# Reshaping a minibinder for an FkbM methyltransferase

The target is a methyltransferase FkbM domain-containing protein from *Bradyrhizobium nitroreducens*.

Target sequence: MADRLTNLRNLGFRPNNILDVGAYVGRWTEVTRRIFPEAKFLMVEAQESKRELLNAIVAGARGQAQVDIALVGSTPGEATFYEMETGSSMYPEMTAVPRTKVTKQRTTIDEVVARNGIEQIDFAKLDVQGAELDVLAGGTKLLKTCELFLLEASVAPYNEGAPLIADVVAFMSQKGFRLFDLCEIKRARSTNFVLQVDLLFARSDRDMSRGWSPA

Starting binder: MIVHATRDGNELQVVFSNGAAAAISFDEKEDVDDWDIEWFNVDSEEDKEKLREIIREFVEENR

The predicted pose of the binder on its target:
Amino acid sequence: MADRLTNLRNLGFRPNNILDVGAYVGRWTEVTRRIFPEAKFLMVEAQESKRELLNAIVAGARGQAQVDIALVGSTPGEATFYEMETGSSMYPEMTAVPRTKVTKQRTTIDEVVARNGIEQIDFAKLDVQGAELDVLAGGTKLLKTCELFLLEASVAPYNEGAPLIADVVAFMSQKGFRLFDLCEIKRARSTNFVLQVDLLFARSDRDMSRGWSPA
Amino acid sequence: MIVHATRDGNELQVVFSNGAAAAISFDEKEDVDDWDIEWFNVDSEEDKEKLREIIREFVEENR
């Protein structure tokens, strides 16, 4: 991952605002902010149990990062979500914390970006366990203005309802983006067949690879 | 001192009172030095080693 992002920097890419949707424990933002030290980051994560860790990361980032705990999708509304209980210092044992059914307010990624005071995202990563196209459907402004997208896509169909690589490429092509690079390839340990790929999309009218040679 | 901890199976997230934080993928059958630890807000290897011992004790006390 870091070498792929460093290649973008070496090509002269200088994003001002970077969006990390599905930030989880904030690892991608931590790696990426070292490569783009002048960029500002917005981490979006639906799981309440990640709030304290992500808040600590923000506190140590010296103003370079923000976090919004939000469930994002194609439209606003109420959604059912399975979530761990918060306040983990109340759990003296290291056993798994039970997941409980909660009702969460779903919003759109465009609303989340706007309410955090950001006018334009230049680079967006989406890794939301198969909801990537739903998030983008709520991101009309994001799709219109963002320069680069990094999307996780499944090759193996083991997540019911999740879009496969062909669906992701078709969606992004319809929105005026072309596949620019393959960043990470996850393979099945036993068979070595591809399970997932991180796809980098660029605007079709910004084809930086035009005139490149294989040498 | 750990001020927040969240565990999900073999994953642990901790926040320390000094503002350091860690995301850990661990196996209780392995030494803490072999765990996959992502560190936040801490750069010194000496400080990371001290925090590793705190994490080990926490995991052992909460098996």
């Amino acid at each position: 991952m870091a070498d792929r992002l460093t290649n973008l920097r070496n090509l002269g890419f200088r994003p001002n605002n970077i969006l990390d949707v599905g930030a989880y424990v904030g690892r991608w933002t931590e790696v990426t902010r070292r490569i783009f030290p002048e960029a500002k980051f917005l981490m979006v994560e639906a799981q309440e149990s990640k709030r304290e860790l992500l808040n600590a990361i923000v506190a140590g980032a010296r103003g370079q990062a923000q976090v919004d705990i939000a469930l994002v999708g194609s439209t606003p509304g109420e959604a059912t979500f399975y979530e761990m209980e918060t306040g983990s210092s109340m759990y003296p044992e290291m056993t798994a914390v039970p997941r409980t059914k909660v009702t969460k307010q779903r919003t759109t990624i465009d609303e989340v970006v706007a309410r955090n005071g950001i006018e334009q995202i230049d680079f967006a990563k989406l890794d939301v366990q198969g909801a990537e196209l739903d998030v983008l459907a709520g991101g009309t402004k994001l799709l219109k203005t963002c320069e680069l997208f990094l999307l996780e896509a499944s090759v193996a169909p083991y997540n019911e309802g999740a879009p496969l690589i062909a669906d992701v490429v078709a969606f992004m092509s319809q929105k005026g983006f072309r596949l620019f690079d393959l960043c990470e390839i996850k393979r099945a340990r036993s068979t070595n067949f591809v399970l997932q790929v991180d796809l980098l999309f660029a605007r079709s009218d910004r084809d930086m690879s035009r005139g490149w040679s294989p040498a | 001192m750990i001020v927040h901890a969240t565990r999900d199976g073999n994953e642990l997230q901790v926040v320390f009172s000094n503002g350091a934080a860690a995301a850990i993928s661990f196996d209780e059958k392995e030494d803490v030095d072999d765990w996959d630890i992502e560190w936040f807000n801490v750069d010194s290897e000496e400080d990371k080693e001290k925090l590793r011992e705190i994490i080990r004790e926490f995991v052992e006390e909460n098996r």

Every structure and effect on binding described here is a computer prediction, not a measurement.

## The first two strands

The first design combines Glu11Lys and Ala21Ser, and predicted binding is sharply reduced. Originally, Glu11 on the binder's second strand touches and hydrogen-bonds to target Tyr24, while Ala21 on the third grazes target Leu53 and Ala56. The variant has no reliable placement. Lysine cannot accept a hydrogen bond as glutamate can, but either change could be responsible.

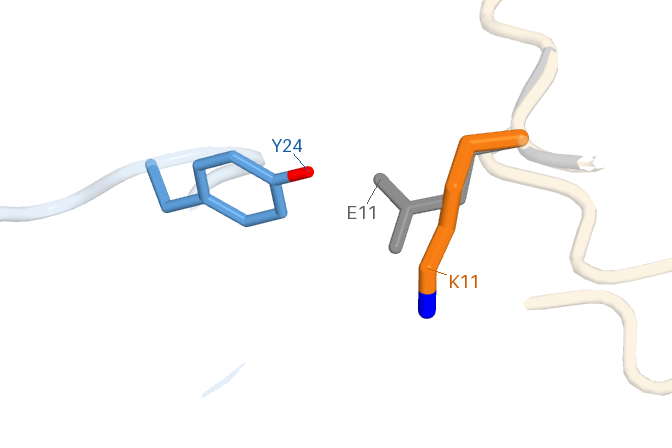
Glu11Lys overlaid on the earlier pose beside target Tyr24, with the old side chain gray, the new one orange and the target blue. These views use one predicted model apiece and draw its polar contacts as dashes; the text follows the consensus of the predictions, so the two can differ.

His4Arg, also made on the starting binder, is predicted to weaken binding greatly. His4, on the first strand, rests against target Glu52. Arginine might seem a natural partner for that acid, yet no dependable complex forms, perhaps because the longer side chain fits poorly.

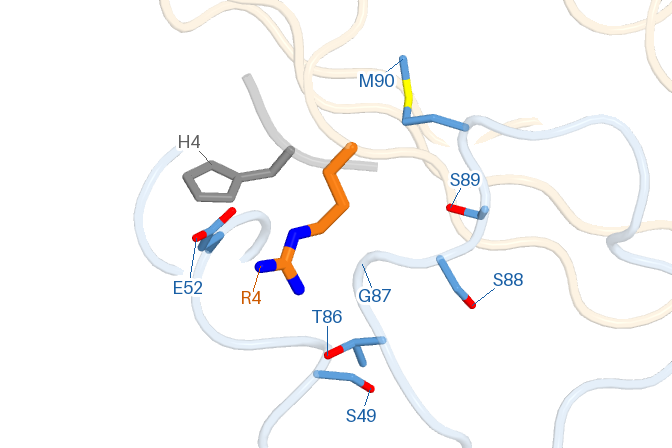
His4Arg with target Ser49, Glu52 and Thr86 through Met90.

With Gln13Tyr, the modelled interaction gets stronger, giving a new running best. The second-strand tyrosine keeps glutamine's contacts with target Val25, Lys50 and Leu53, adds Ser49 and hydrogen-bonds to Lys50. A hydroxyl-tipped ring plausibly suits this partly greasy, partly polar patch. Binder Thr6 and Asp8 also gain contacts with target Ser49.

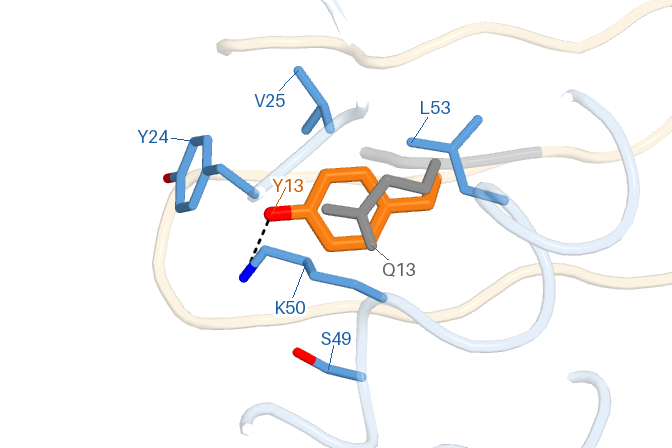
Gln13Tyr among target Val25, Ser49, Lys50 and Leu53.

## Across the sheet

Pairing Thr6Phe with Glu38Ala makes the modelled interface deteriorate badly. In the running best, binder Thr6 touches target Ser49, and fourth-strand Glu38 forms a salt bridge with target Arg27. The variant cannot be placed with confidence, which could reflect crowding by the ring, loss of the charge, or both.

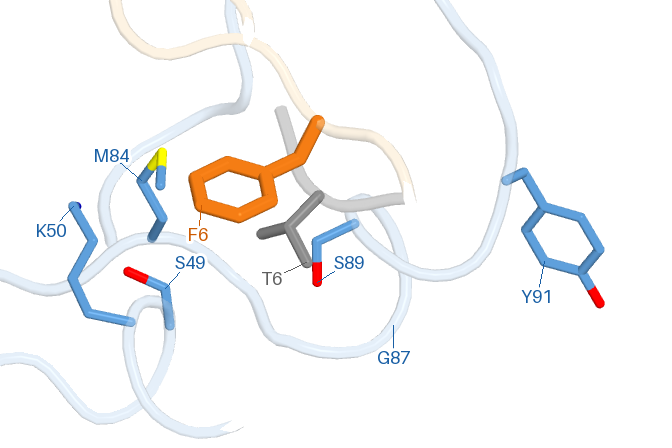
Thr6Phe near target Ser49, Met84, Ser89 and Tyr91.

Ala23Gly with Phe40Ala greatly reduces predicted binding. Binder Ala23 normally meets target Val25, while Phe40, on the fourth strand, lies against target Val25, Glu30, Leu53 and Ile57. Both changes remove nonpolar surface, a possible reason why the binder finds no clear position.

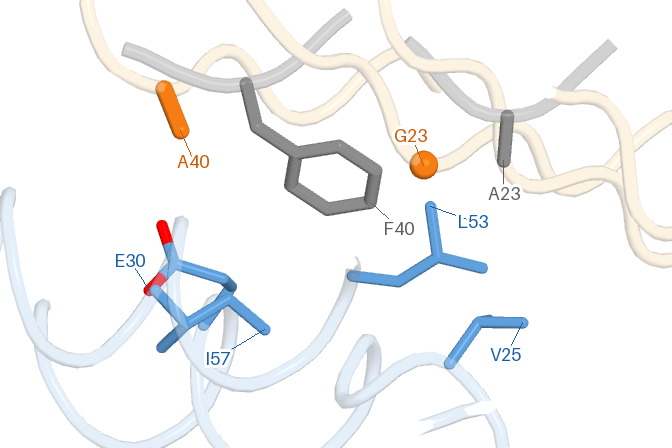
Phe40Ala and Ala23Gly with target Val25, Glu30, Leu53 and Ile57.

The next design carries Ala5Pro and Ala22Gly, and the modelled interaction gets far weaker, with no credible bound arrangement. Binder Ala5 only skims target Ser89 through Tyr91, as binder Ala22 does target Leu53. Proline and glycine both tend to destabilize strands, so the damage may lie in the binder's own sheet.

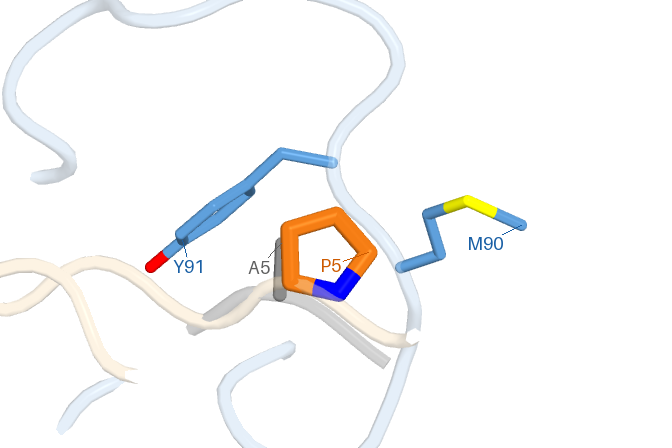
Ala5Pro overlaid on the earlier pose beside target Met90 and Tyr91.

Thr6Phe returns alongside Asn62Tyr, and predicted binding again falls steeply. Before the changes, Asn62 on the binder's helix just brushes target Tyr91, Pro92 and Glu93; afterward, the whole pose is uncertain. Suspicion falls on the bulky ring replacing Thr6 beside target Ser49, though that change is never tested alone.

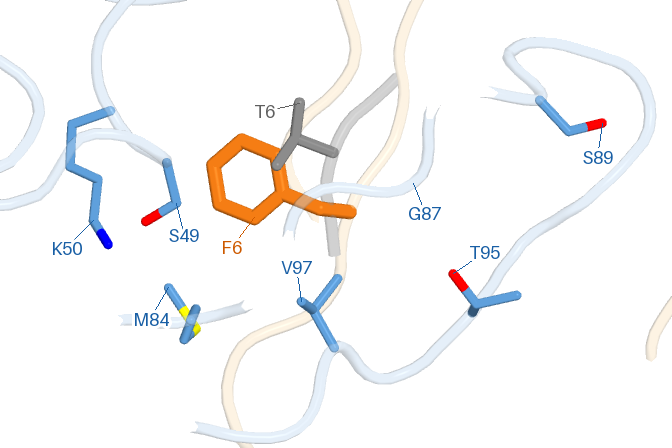
Thr6Phe near target Ser49, Met84, Thr95 and Val97.

Together, Val15Tyr and Glu38Phe are predicted to weaken binding severely. Binder Tyr15 keeps valine's contacts with target Glu52 and Ala56 and hydrogen-bonds to the backbone of Leu53. Binder Phe38 lies against target Arg27, Glu30 and Val31, but cannot form the salt bridge.

The binder also shifts, gaining polar contacts elsewhere while its residues 6 to 8 lose packing against target Ser49 and Tyr91. The new contacts apparently do not make up for those displaced.

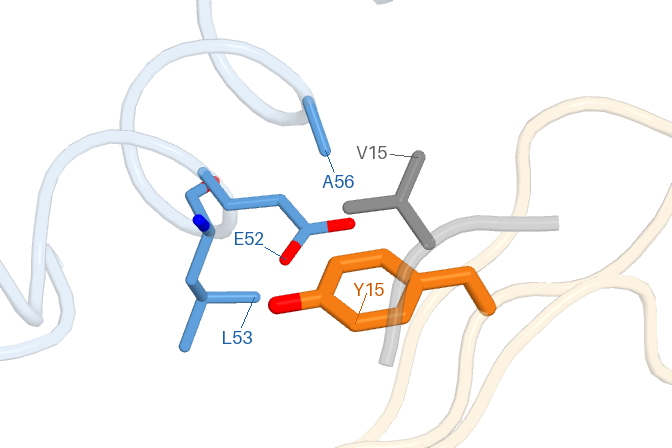
Val15Tyr beside target Glu52, Leu53 and Ala56.

## The target's Met94 loop and Leu53 patch

His4Ser with Asn62Arg improves the modelled interface, and both join Tyr13 in the running best. Binder Ser4 still touches target Glu52, while binder Arg62 settles against target Tyr91, which asparagine hardly reaches. Binder Arg7 also gains packing against target Met94. The longer reach at position 62 may help, but the credit cannot be divided between the changes.

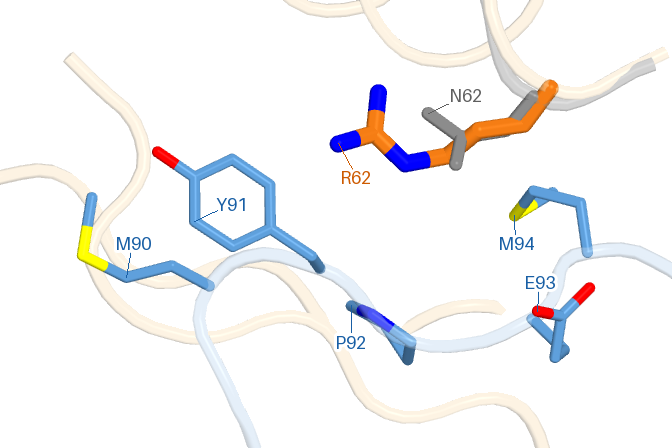
Asn62Arg beside target Met90 through Met94.

Ala23Val leaves predicted binding essentially unchanged and is set aside. The third-strand valine keeps alanine's contact with target Val25 and adds Leu53, but binder Phe40 loses those same partners. Packing seems to move from one side chain to another without a net gain.

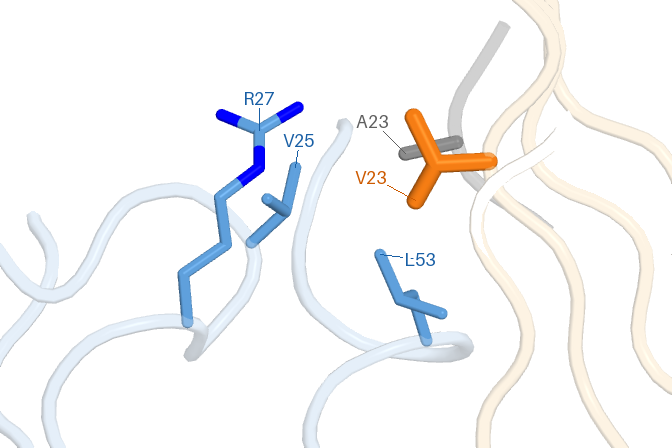
Ala23Val with target Val25, Arg27 and Leu53.

Under Tyr13Leu and Val15Phe, the modelled interaction gets much weaker, and no trustworthy pose remains. Leucine cannot make the hydrogen bond from binder Tyr13 to target Lys50. Phenylalanine may also be too large where binder Val15 meets target Ala56, a reading consistent with the earlier Val15Tyr design.

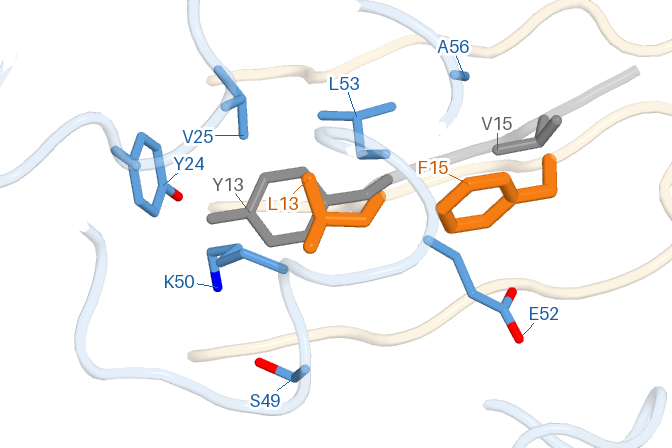
Tyr13Leu and Val15Phe with target Val25, Lys50, Leu53 and Ala56.

Combining Ala22Leu and Phe40Leu reduces predicted binding drastically, leaving the binder's placement unresolved. Binder Ala22 is only in glancing contact with target Leu53, whereas the Phe40 ring spans the target from Val25 to Ile57. Being hydrophobic may not be enough to replace that ring, although added bulk at position 22 could also be at fault.

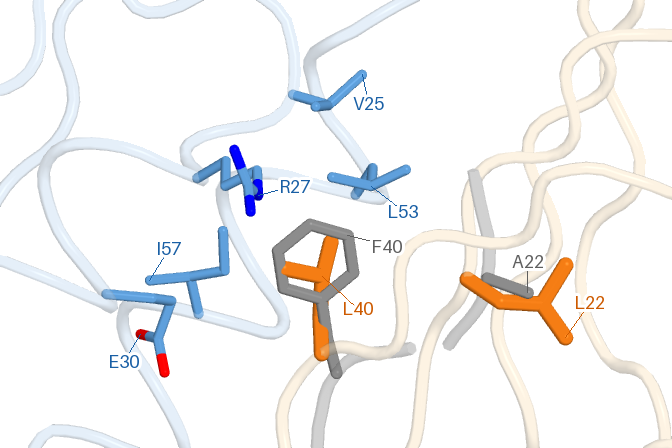
Phe40Leu and Ala22Leu with target Val25, Glu30, Leu53 and Ile57.

After Val3Thr, the modelled interface is about as good as before, and the change is not kept. First-strand Val3 scarcely reaches target Met90, and the similarly sized threonine has no consistent target contact, suggesting that this position contributes little.

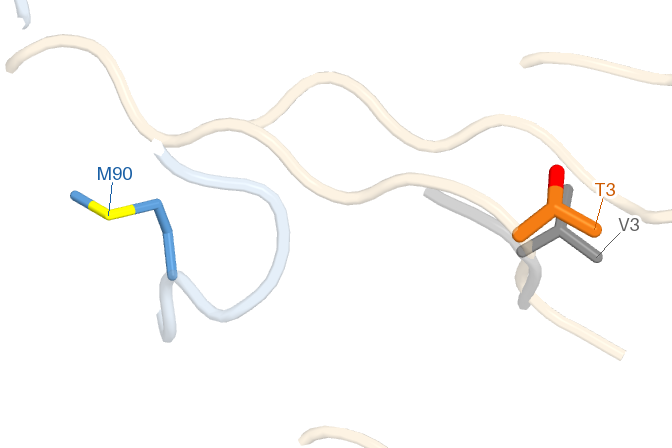
Val3Thr near target Met90.

Ala23Val, now paired with Phe26Val, is predicted to strengthen binding, and the pair enters the running best. Binder Val23 again touches target Val25 and Leu53, while position 26, in a binder loop, has no lasting target contact before or after.

Since Ala23Val alone makes little difference, Phe26Val appears to matter, either by itself or in combination. The contacts do not explain how.

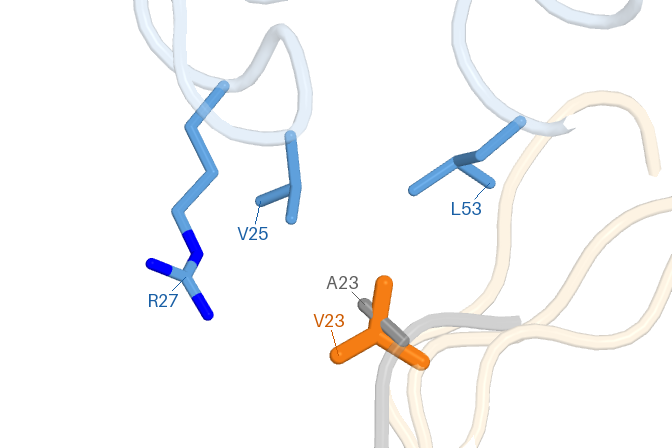
Ala23Val beside target Val25, Arg27 and Leu53.

## Around target Tyr24, Ser49 and Met94

With Glu11Gln and Leu12Phe, the modelled interaction gets weaker. Binder Gln11 retains the hydrogen bond to target Tyr24 but loses glutamate's packing and charge. Binder Phe12 touches target Met94, as leucine does. The lost packing is a possible cause, though a poorer fit at position 12 cannot be excluded.

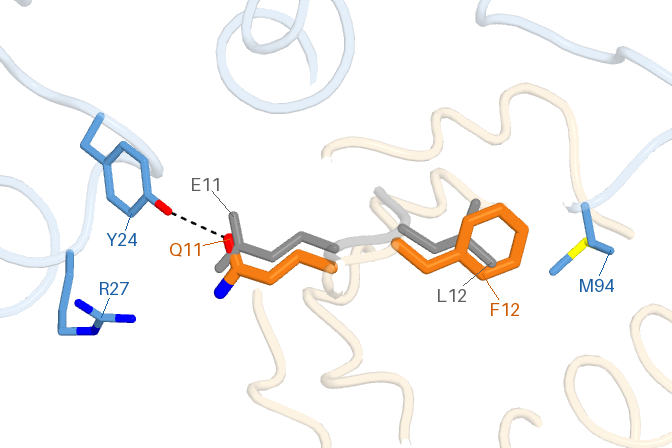
Glu11Gln and Leu12Phe with target Tyr24, Arg27 and Met94.

Glu11Asp on its own reduces predicted binding. Aspartate preserves both the charge and the hydrogen bond to target Tyr24, yet no longer packs against that residue. Glutamate's extra methylene probably supplies the reach to do both, so charge alone seems insufficient.

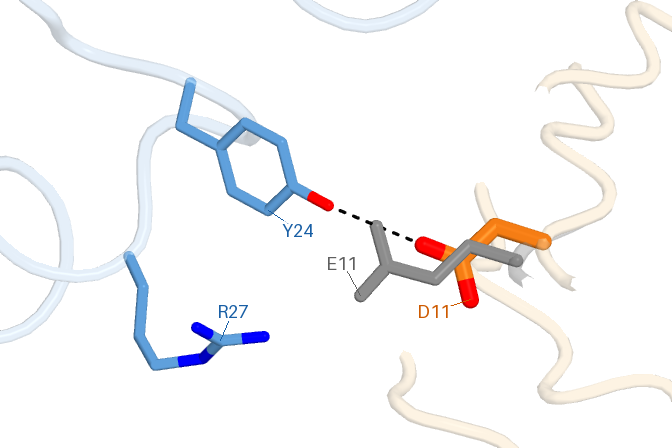
Glu11Asp beside target Tyr24 and Arg27.

When Thr6His accompanies Phe40Val, the modelled interface deteriorates sharply, and no convincing complex emerges. In the running best, binder Thr6 sits against target Ser49 and Ser89, and binder Phe40 against target Glu30 and Ile57. The result echoes earlier designs that enlarge position 6 or shrink position 40, without separating the two effects.

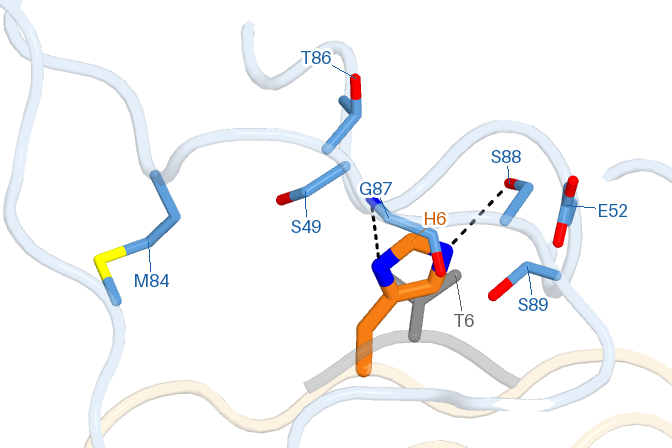
Thr6His among target Ser49, Glu52, Met84 and Ser89.

Leu12Lys plus Ala22Ser is predicted to weaken binding greatly. Binder Ser22 grazes target Leu53 just as alanine does, but binder Lys12 gives up leucine's packing against target Met94 and only brushes Tyr91. Target Met94 also loses its backbone hydrogen bond with binder Arg7 and its contact with binder Arg62. This suggests that a charge at position 12 disrupts the cluster around the methionine, though the serine may contribute.

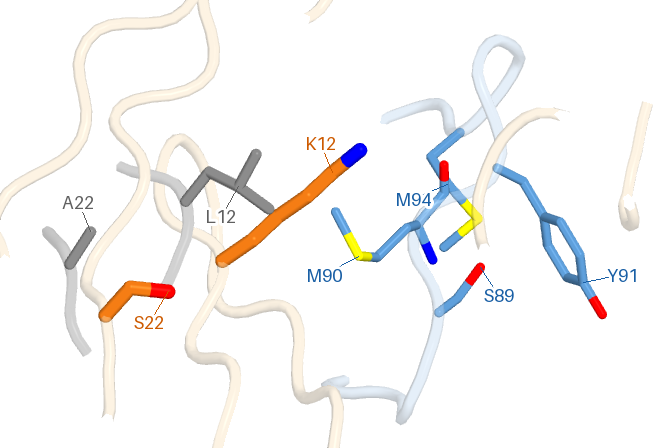
Leu12Lys and Ala22Ser with target Ser89, Met90, Tyr91 and Met94.

## What this target wants from a binder

The best design overall carries His4Ser, Gln13Tyr, Ala23Val, Phe26Val and Asn62Arg. Its interface is confidently modelled, and its predicted binding is far better than the starting binder's.

Final binder: MIVSATRDGNELYVVFSNGAAAVISVDEKEDVDDWDIEWFNVDSEEDKEKLREIIREFVEERR

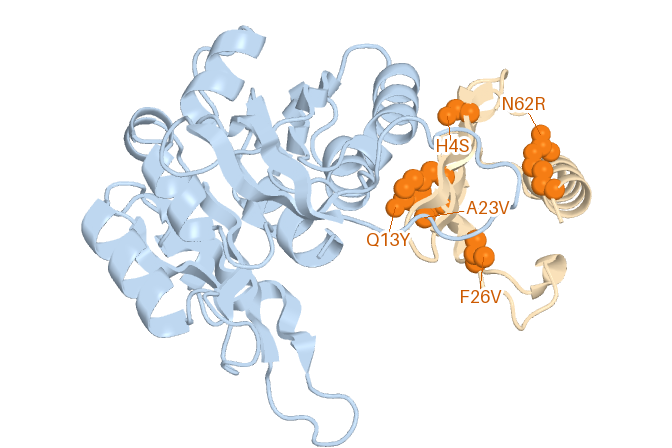
The final complex, with the target pale blue, the binder pale orange and side chains that differ from the start as orange spheres.

The predictions most clearly favor tyrosine at binder position 13, against target Val25, Ser49, Lys50 and Leu53, and glutamate at 11, against target Tyr24. Each combines packing with a hydrogen bond, and each is supported by a single change.

Paired changes suggest keeping target Met94 surrounded by binder Leu12 and Arg62, alongside the unaltered Arg7, Phe58 and Val59. They also favor compact side chains at binder positions 4, 6 and 15, valines at 23 and 26, an acid at 38 for target Arg27, and phenylalanine at 40 for target Glu30 and Ile57. Binder Asp8, never varied, supplies salt bridges to target Lys50 and Arg99.

The predictions disfavor arginine at binder position 4 and aspartate at 11. Less certainly, they argue against rings at 6 or 15, lysine at 11 or 12, smaller residues at 40, and proline or glycine in the strands.